# Designing a minibinder against a TfoX/Sxy family protein

The target was a TfoX/Sxy family protein from Bacteroidota, or possibly one domain of it.

Target sequence: MAYDELLADRLRDALNTRKTEYREMKMMGGLCFMVDDKMCIGIVKESLMARIDPEEEDDLLSKEGSKPMDFTGRPMKGYLFIESEGVDMDEDLDFWVEKCLDFNPKAKSSKKK

Starting binder sequence: SEEEAEELLRKLKKLLERAEKGEDPNIIEQEFLNIVRASRLFDVLKDYPSDELIMVVAQLIYYIEKKKEKNQ

Folding the sequences together gives this model.
């Protein structure tokens, strides 16, 4: 099993409470929650992958457990890993869900159907 | 180009499959670095941000970063 099923259930509950329409897609060993056919939130192992406004990224990196998604000093702007301590409480998860949902209408889509 | 993005996706998916099968993480990291350098991967992602390519890259970065934490 390649992603945390308990975290996935918490995300399902958070999205369902908000009446958000979403679709789940497994992508290799990760899970992606698609909103309006765009990646909104993902799970990689124990971490949340948050798609957020690139303009807010530096501020959001100050939050506990948030990490930039970068390799060799090249960050993927607008994508953060949120480690388990950053989503420990439901309030913490709700924060990230709301940030991702706020950005989603602005997000680019490369795979429209 | 879209052809470059599709070829990169195929290469990176194979590399991720090798990592998931337990191949030497140092080899995985070096090959990922080679692909990043040869293809300008992050420039391709900016121009062609397919959700699948993003997820595969995210998983490779996660794998490499967790390996570094354990080796410290």
């Amino acid at each position: 099993m390649a992603y945390d099923e308990l975290l996935a259930d918490r995300l399902r509950d958070a999205l369902n409470t908000r009446k958000t329409e979403y679709r789940e897609m497994k992508m290799m060993g990760g899970l992606c929650f698609m909103v309006d056919d765009k990646m909104c939130i993902g799970i990689v192992k124990e971490s949340l992958m948050a798609r957020i406004d690139p303009e807010e990224e530096d501020d959001l990196l100050s939050k506990e457990g948030s990490k930039p998604m970068d390799f060799t000093g090249r960050p993927m702007k607008g994508y953060l890993f949120i480690e388990s301590e950053g989503v420990d409480m439901d309030e913490d998860l709700d924060f990230w869900v709301e940030k991702c949902l706020d950005f989603n209408p602005k997000a680019k889509s490369s795979k429209k159907k | 180009s879209e052809e470059e993005a599709e070829e990169l996706l195929r290469k990176l998916k194979k590399l991720l499959e090798r990592a998931e099968k337990g191949e030497d993480p140092n080899i995985i990291e070096q090959e990922f670095l080679n692909i990043v350098r040869a293809s300008r991967l992050f420039d391709v992602l900016k121009d062609y941000p397919s959700d699948e390519l993003i997820m595969v890259v995210a998983q490779l970065i996660y794998y490499i970063e967790k390996k570094k934490e354990k080796n410290q």

All structures and binding outcomes described here were computed rather than measured.

## 1. K13I and Q59N

Given K13I and Q59N, the binder was predicted to bind about as well as before, so the starting design remained the incumbent, the best design so far. On binder helix 4, Q59 had hydrogen-bonded to the backbone of target M27 and G29, whereas the shorter asparagine only grazed the target. On helix 1, both lysine and isoleucine at position 13 touched target M28. New contacts elsewhere may have offset the lost hydrogen bonds.

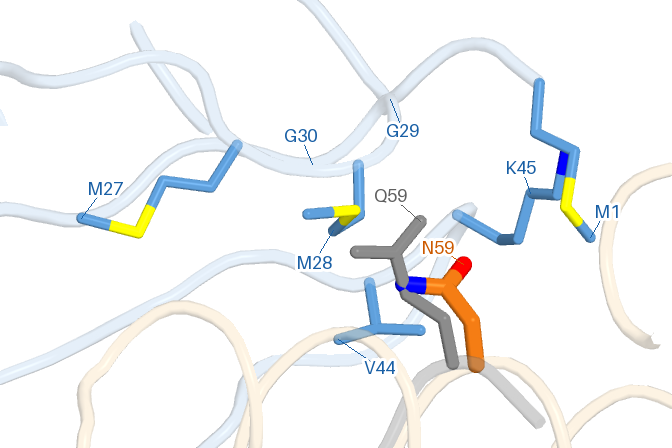
Q59N near target M27, M28, G29 and V44, with the old side chain gray, the new one orange and target residues blue. These views use one predicted model apiece and draw its polar contacts as dashes; the discussion ignores those that don't recur across predictions.

## 2. D51P and Q59M

The predicted effect of D51P and Q59M on binding was favorable, and this variant became the incumbent. On helix 4, P51 kept the aspartate's contacts with target M34 and M39, while M59 traded backbone hydrogen bonds for packing against target M27, G29 and V44. Less polar side chains plausibly suited this methionine-rich surface, though neither change could be credited alone.

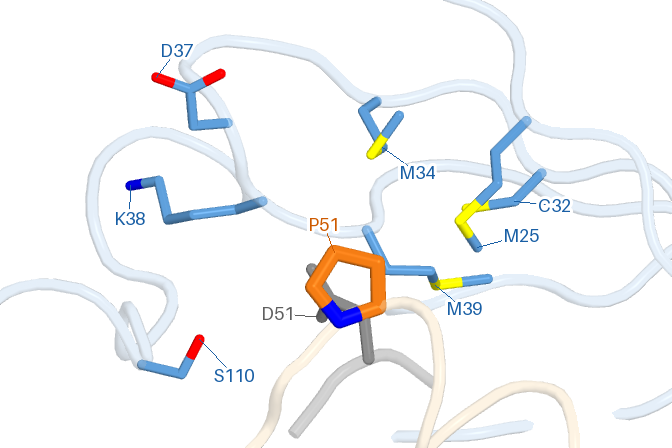
D51P beside target M34 and M39.

## 3. P51D and Y62S

Relative to the incumbent, P51D with Y62S was predicted to disfavor complex formation, and both were dropped. On binder helix 4, Y62 had rested against target V44, K45 and F81 and hydrogen-bonded to target E46; the small serine hardly reached that patch. D51 also returned a charge to the vicinity of target M39. Either change could have been costly.

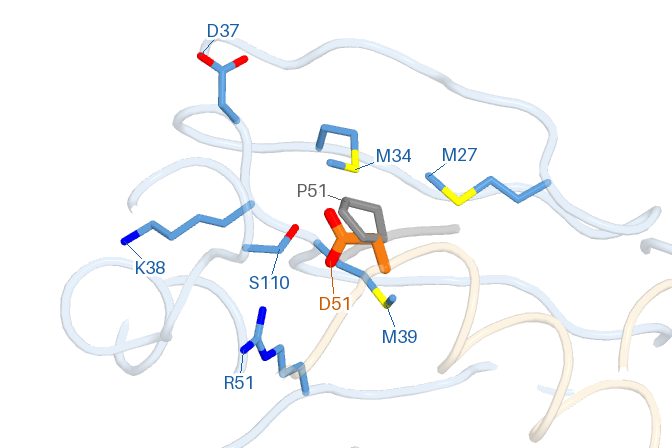
P51D with target M27, M34 and M39.

## 4. P51D and V56A

P51D and V56A seemed to diminish modelled affinity and were not kept. Binder D51 gained a hydrogen bond to target S110 but lacked proline's contact with target M34. Further along helix 4, V56 had touched target M27, while alanine met target M28 instead. This second setback involving aspartate suggested a preference for proline at 51, although another change accompanied it each time.

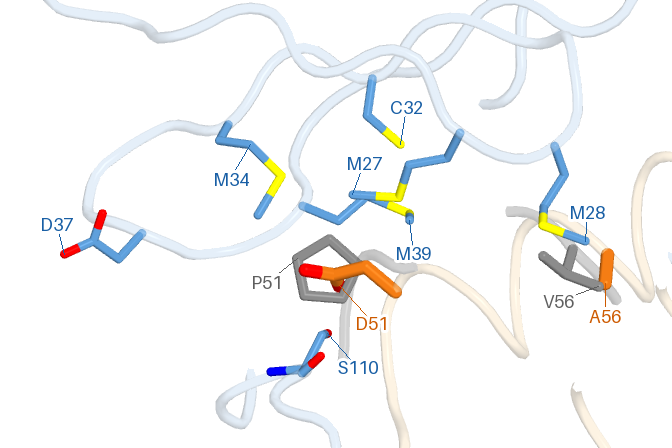
P51D and V56A near target M27, M28, M34, M39 and S110.

## 5. E52P and M59Q

With E52P and M59Q, the binder was expected to bind much as before, and the incumbent stayed. On helix 4, P52 touched target M25 as glutamate had, and Q59 recovered its hydrogen bonds to the backbone of target M27 and G29. Glutamine and methionine therefore looked like comparable options at 59, unless E52P masked a difference.

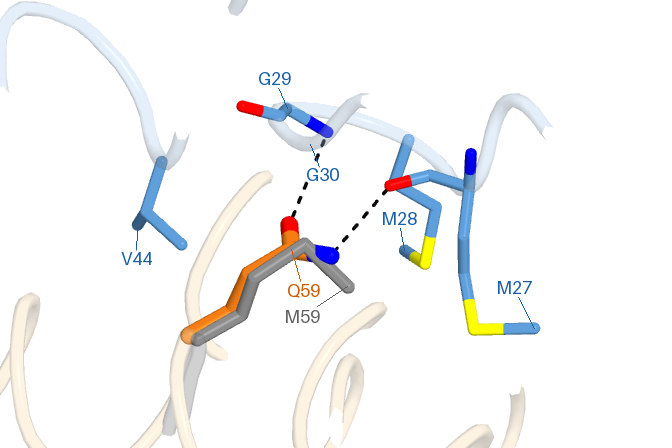
M59Q beside target M27, G29 and V44.

## 6. E2Q and M59F

The computed effect of E2Q and M59F on binding was essentially null, so neither was adopted. Binder F59 kept contact with target G29 and V44 and reached target K45 in place of M27, suggesting room for a ring. On helix 1, E2 had made no lasting contact, and glutamine only brushed target S110 and K112.

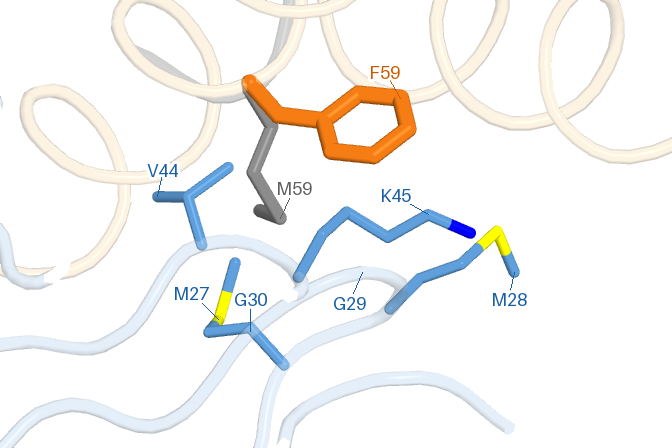
M59F with target G29, V44 and K45.

## 7. M59H and I61T

Compared with the incumbent, M59H and I61T were predicted to disfavor the complex and were discarded. Binder H59 hydrogen-bonded to the backbone of target M28. On helix 4, I61 had lain against target D70 and F71, but threonine met target M69 and F81 instead, and binder V36 also lost target F71. Poorer hydrophobic cover of that ring was a plausible cause, though the histidine could have contributed.

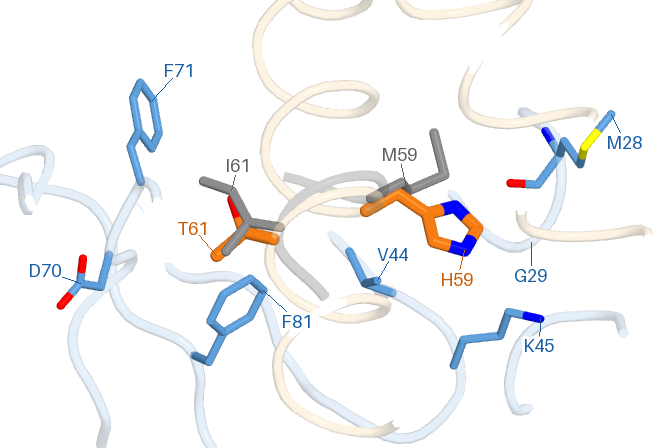
M59H and I61T near target M28, V44, D70, F71 and F81.

## 8. L33Q and Y62L

L33Q and Y62L appeared to lower predicted affinity, leaving the incumbent in place. On helix 2, Q33 still reached target F71 and added T72, but put a polar amide where leucine had offered hydrocarbon. Binder L62 retained target V44 and F81 while losing K45 and the hydrogen bond to E46. Hydrophobicity alone may not have replaced tyrosine's reach and hydroxyl.

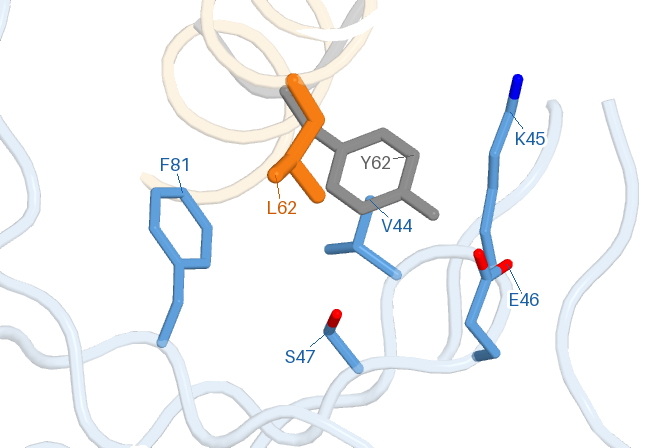
Y62L beside target V44, K45, E46 and F81.

## 9. V36P and I54T

Given V36P and I54T, the binder was expected to bind worse, and the pair was set aside. Binder V36 had touched target F71, whereas proline made no stable contact and may have distorted helix 2, since it cannot donate a backbone hydrogen bond. On helix 4, T54 kept isoleucine's partners, target M39 and Y79, but offered them less nonpolar surface.

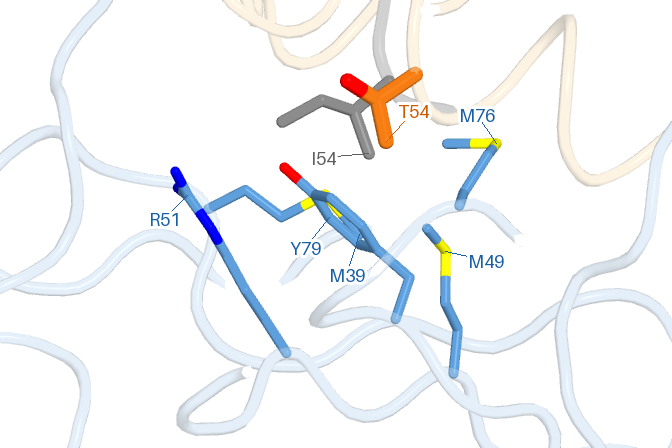
I54T with target M39 and Y79.

## 10. E29P and I64F

The predicted effect of E29P and I64F on binding was unfavorable, so neither was retained. Binder E29 had leaned on target F71, which proline scarcely reached. On helix 4, position 64 contacted the same ring before and after. Proline within helix 2, or crowding by the larger phenylalanine, might have disturbed the fit.

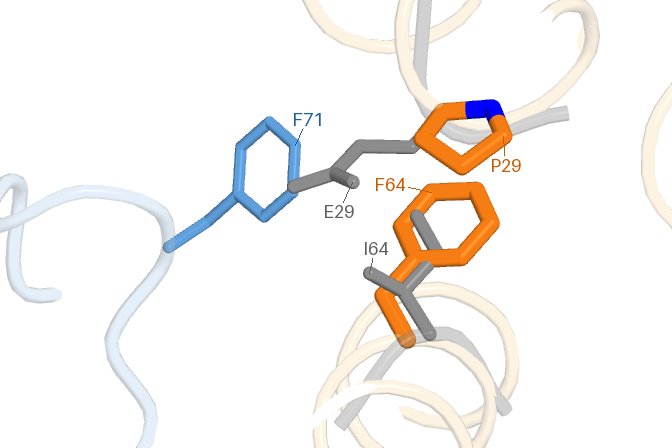
I64F and E29P near target F71.

## 11. E29R and I54K

Against the incumbent, E29R and I54K were computed to disfavor complex formation and were rejected. Binder R29 preserved the contact with target F71. Binder K54 kept target M39 and exchanged Y79 for M76, but placed its positive charge near target R51. Repulsion, together with the cost of a charge among methionines, offered a likely explanation.

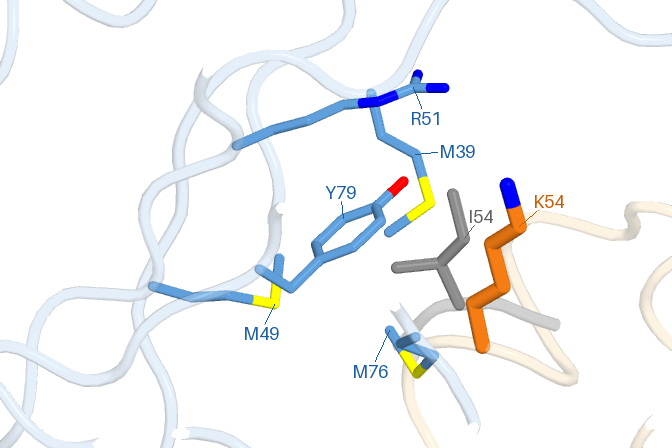
I54K beside target M39, R51, M76 and Y79.

## 12. I54M and M59I

I54M and M59I seemed to reduce modelled affinity, and the incumbent stood. Binder M54 held target Y79 but shifted from M39 to M76, while binder I59 kept target G29 and V44 and lost M27. Both changes preserved hydrophobicity, so shape probably mattered: isoleucine branches near the backbone, whereas methionine is long and flexible.

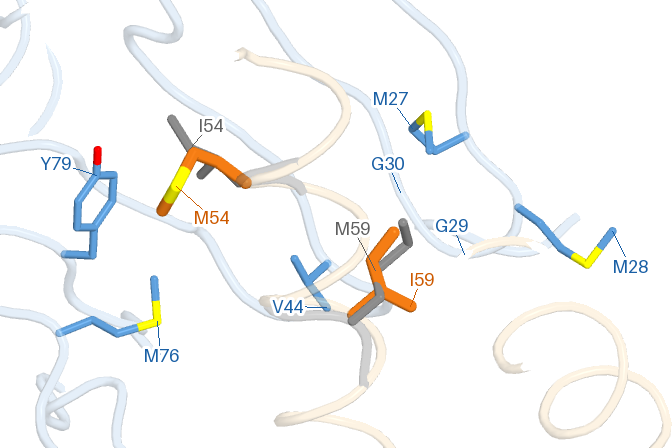
M59I and I54M with target M27, G29, V44, M76 and Y79.

## 13. P51L and Y62E

With P51L and Y62E, the binder was predicted to bind far worse, and neither change was kept. Binder L51 added target M25, M27 and C32 to proline's partners. Binder E62 lost target K45 and the hydrogen bond to E46, and set a carboxylate against nonpolar target V44 and F81. Stripping water from that charge may have been the main cost, although leucine's wider contacts did not guarantee a good fit.

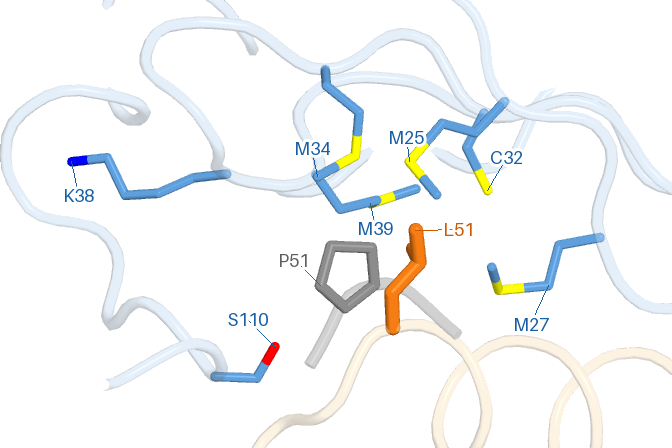
P51L among target M25, M27, C32, M34 and M39.

## 14. E2W and P49Y

The computed effect of E2W and P49Y on binding was unfavorable, and both were dropped. Unlike glutamate, binder W2 engaged target K111 and K112, hydrogen-bonding to the K111 backbone. In the loop before helix 4, Y49 touched target S109 and S110, where proline had touched K108 and S110. These contacts did not clearly explain the result; losing proline's rigidity was one possibility.

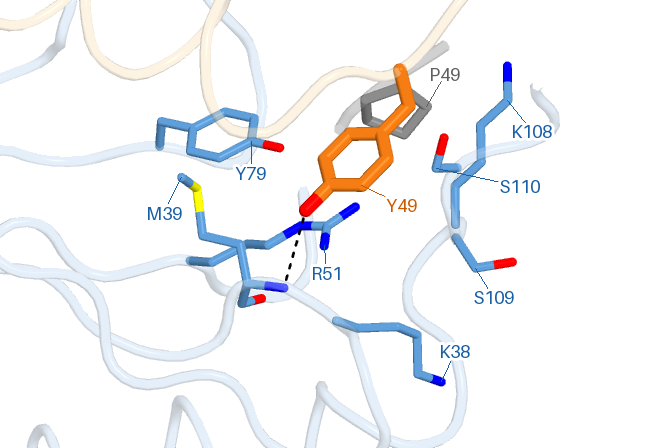
P49Y near target K108, S109 and S110.

## 15. V36I and M59Q

Relative to the incumbent, V36I and M59Q were predicted to disfavor binding and were not carried forward. Binder I36 touched target F71 as valine had. Binder Q59 hydrogen-bonded to the backbone of target M27, but this time not G29. Because M59Q had been tolerated in variant 5, the extra bulk at 36 was the likelier cause, though the contacts did not establish it.

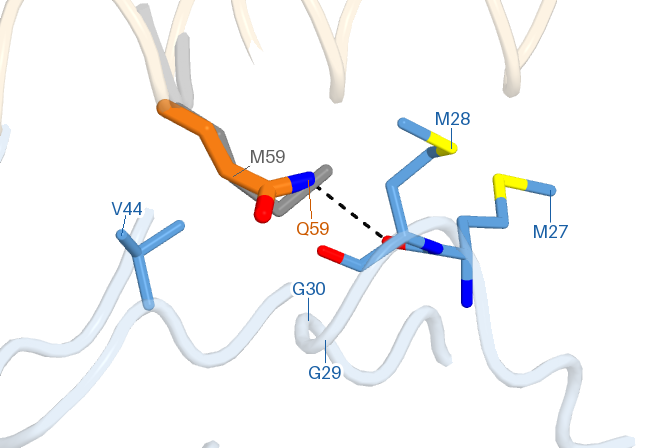
M59Q with target M27, M28, G29 and V44.

## 16. E20N and D47E

E20N and D47E seemed to enhance predicted affinity, and this variant became the incumbent. On helix 1, E20 had touched target M28 and formed a salt bridge with target K45. Asparagine instead hydrogen-bonded to the backbone of target M1 and M28, and binder K13 and L16 regained target M28. On helix 3, position 47 only skimmed target K108 before and after. The contacts thus pointed toward N20, whose amide can both donate and accept hydrogen bonds, but it was not tested alone.

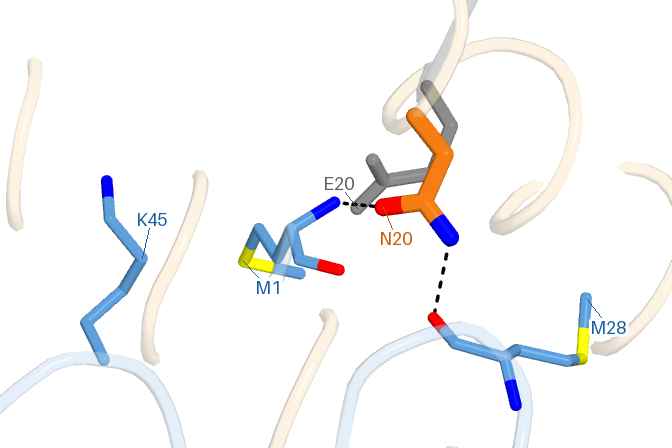
E20N beside target M1, M28 and K45.

## The final design

Variant 16 was the best overall. It carried E20N, D47E, D51P and Q59M, had a confidently modelled interface, and was predicted to bind far better than the starting design.

Final binder sequence: SEEEAEELLRKLKKLLERANKGEDPNIIEQEFLNIVRASRLFDVLKEYPSPELIMVVAMLIYYIEKKKEKNQ

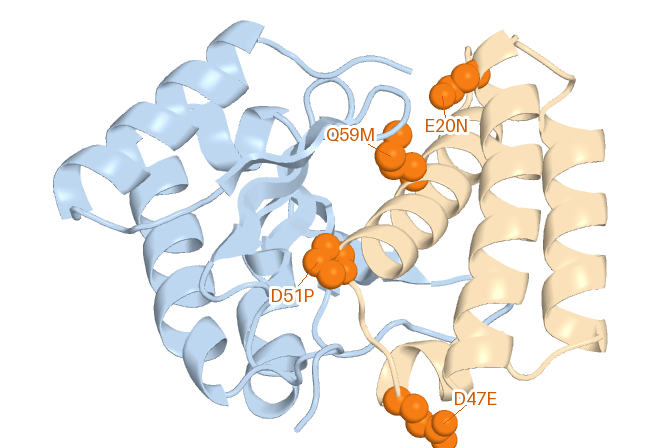
The whole final complex, with the target pale blue, the binder pale orange and side chains that differ from the start as orange spheres.

## What the predictions favored

The predictions favored a largely nonpolar binder helix 4 laid across the target's methionine-rich strands. They preferred proline at binder position 51 against target M34 and M39, isoleucine at 54 against target M39 and Y79, and tyrosine at 62 against target V44, K45 and F81. Binder position 59 was more permissive: variants with methionine, glutamine or phenylalanine could perform comparably.

Target loops supplied further contacts. Target F71 was surrounded by binder E29 and the hydrophobic F32, L33, V36, I61 and I64. Target M28 met binder K13 and L16, with a neutral amide at binder position 20 bonding to its backbone.

Since changes always came in pairs, these preferences remained inferences. On the binder, the predictions argued against aspartate at 51, polar or charged replacements at 33, 54 and 61, loss of the tyrosine at 62, and proline in helix 2. They also gave no support to adding bulk merely to reach more of the target.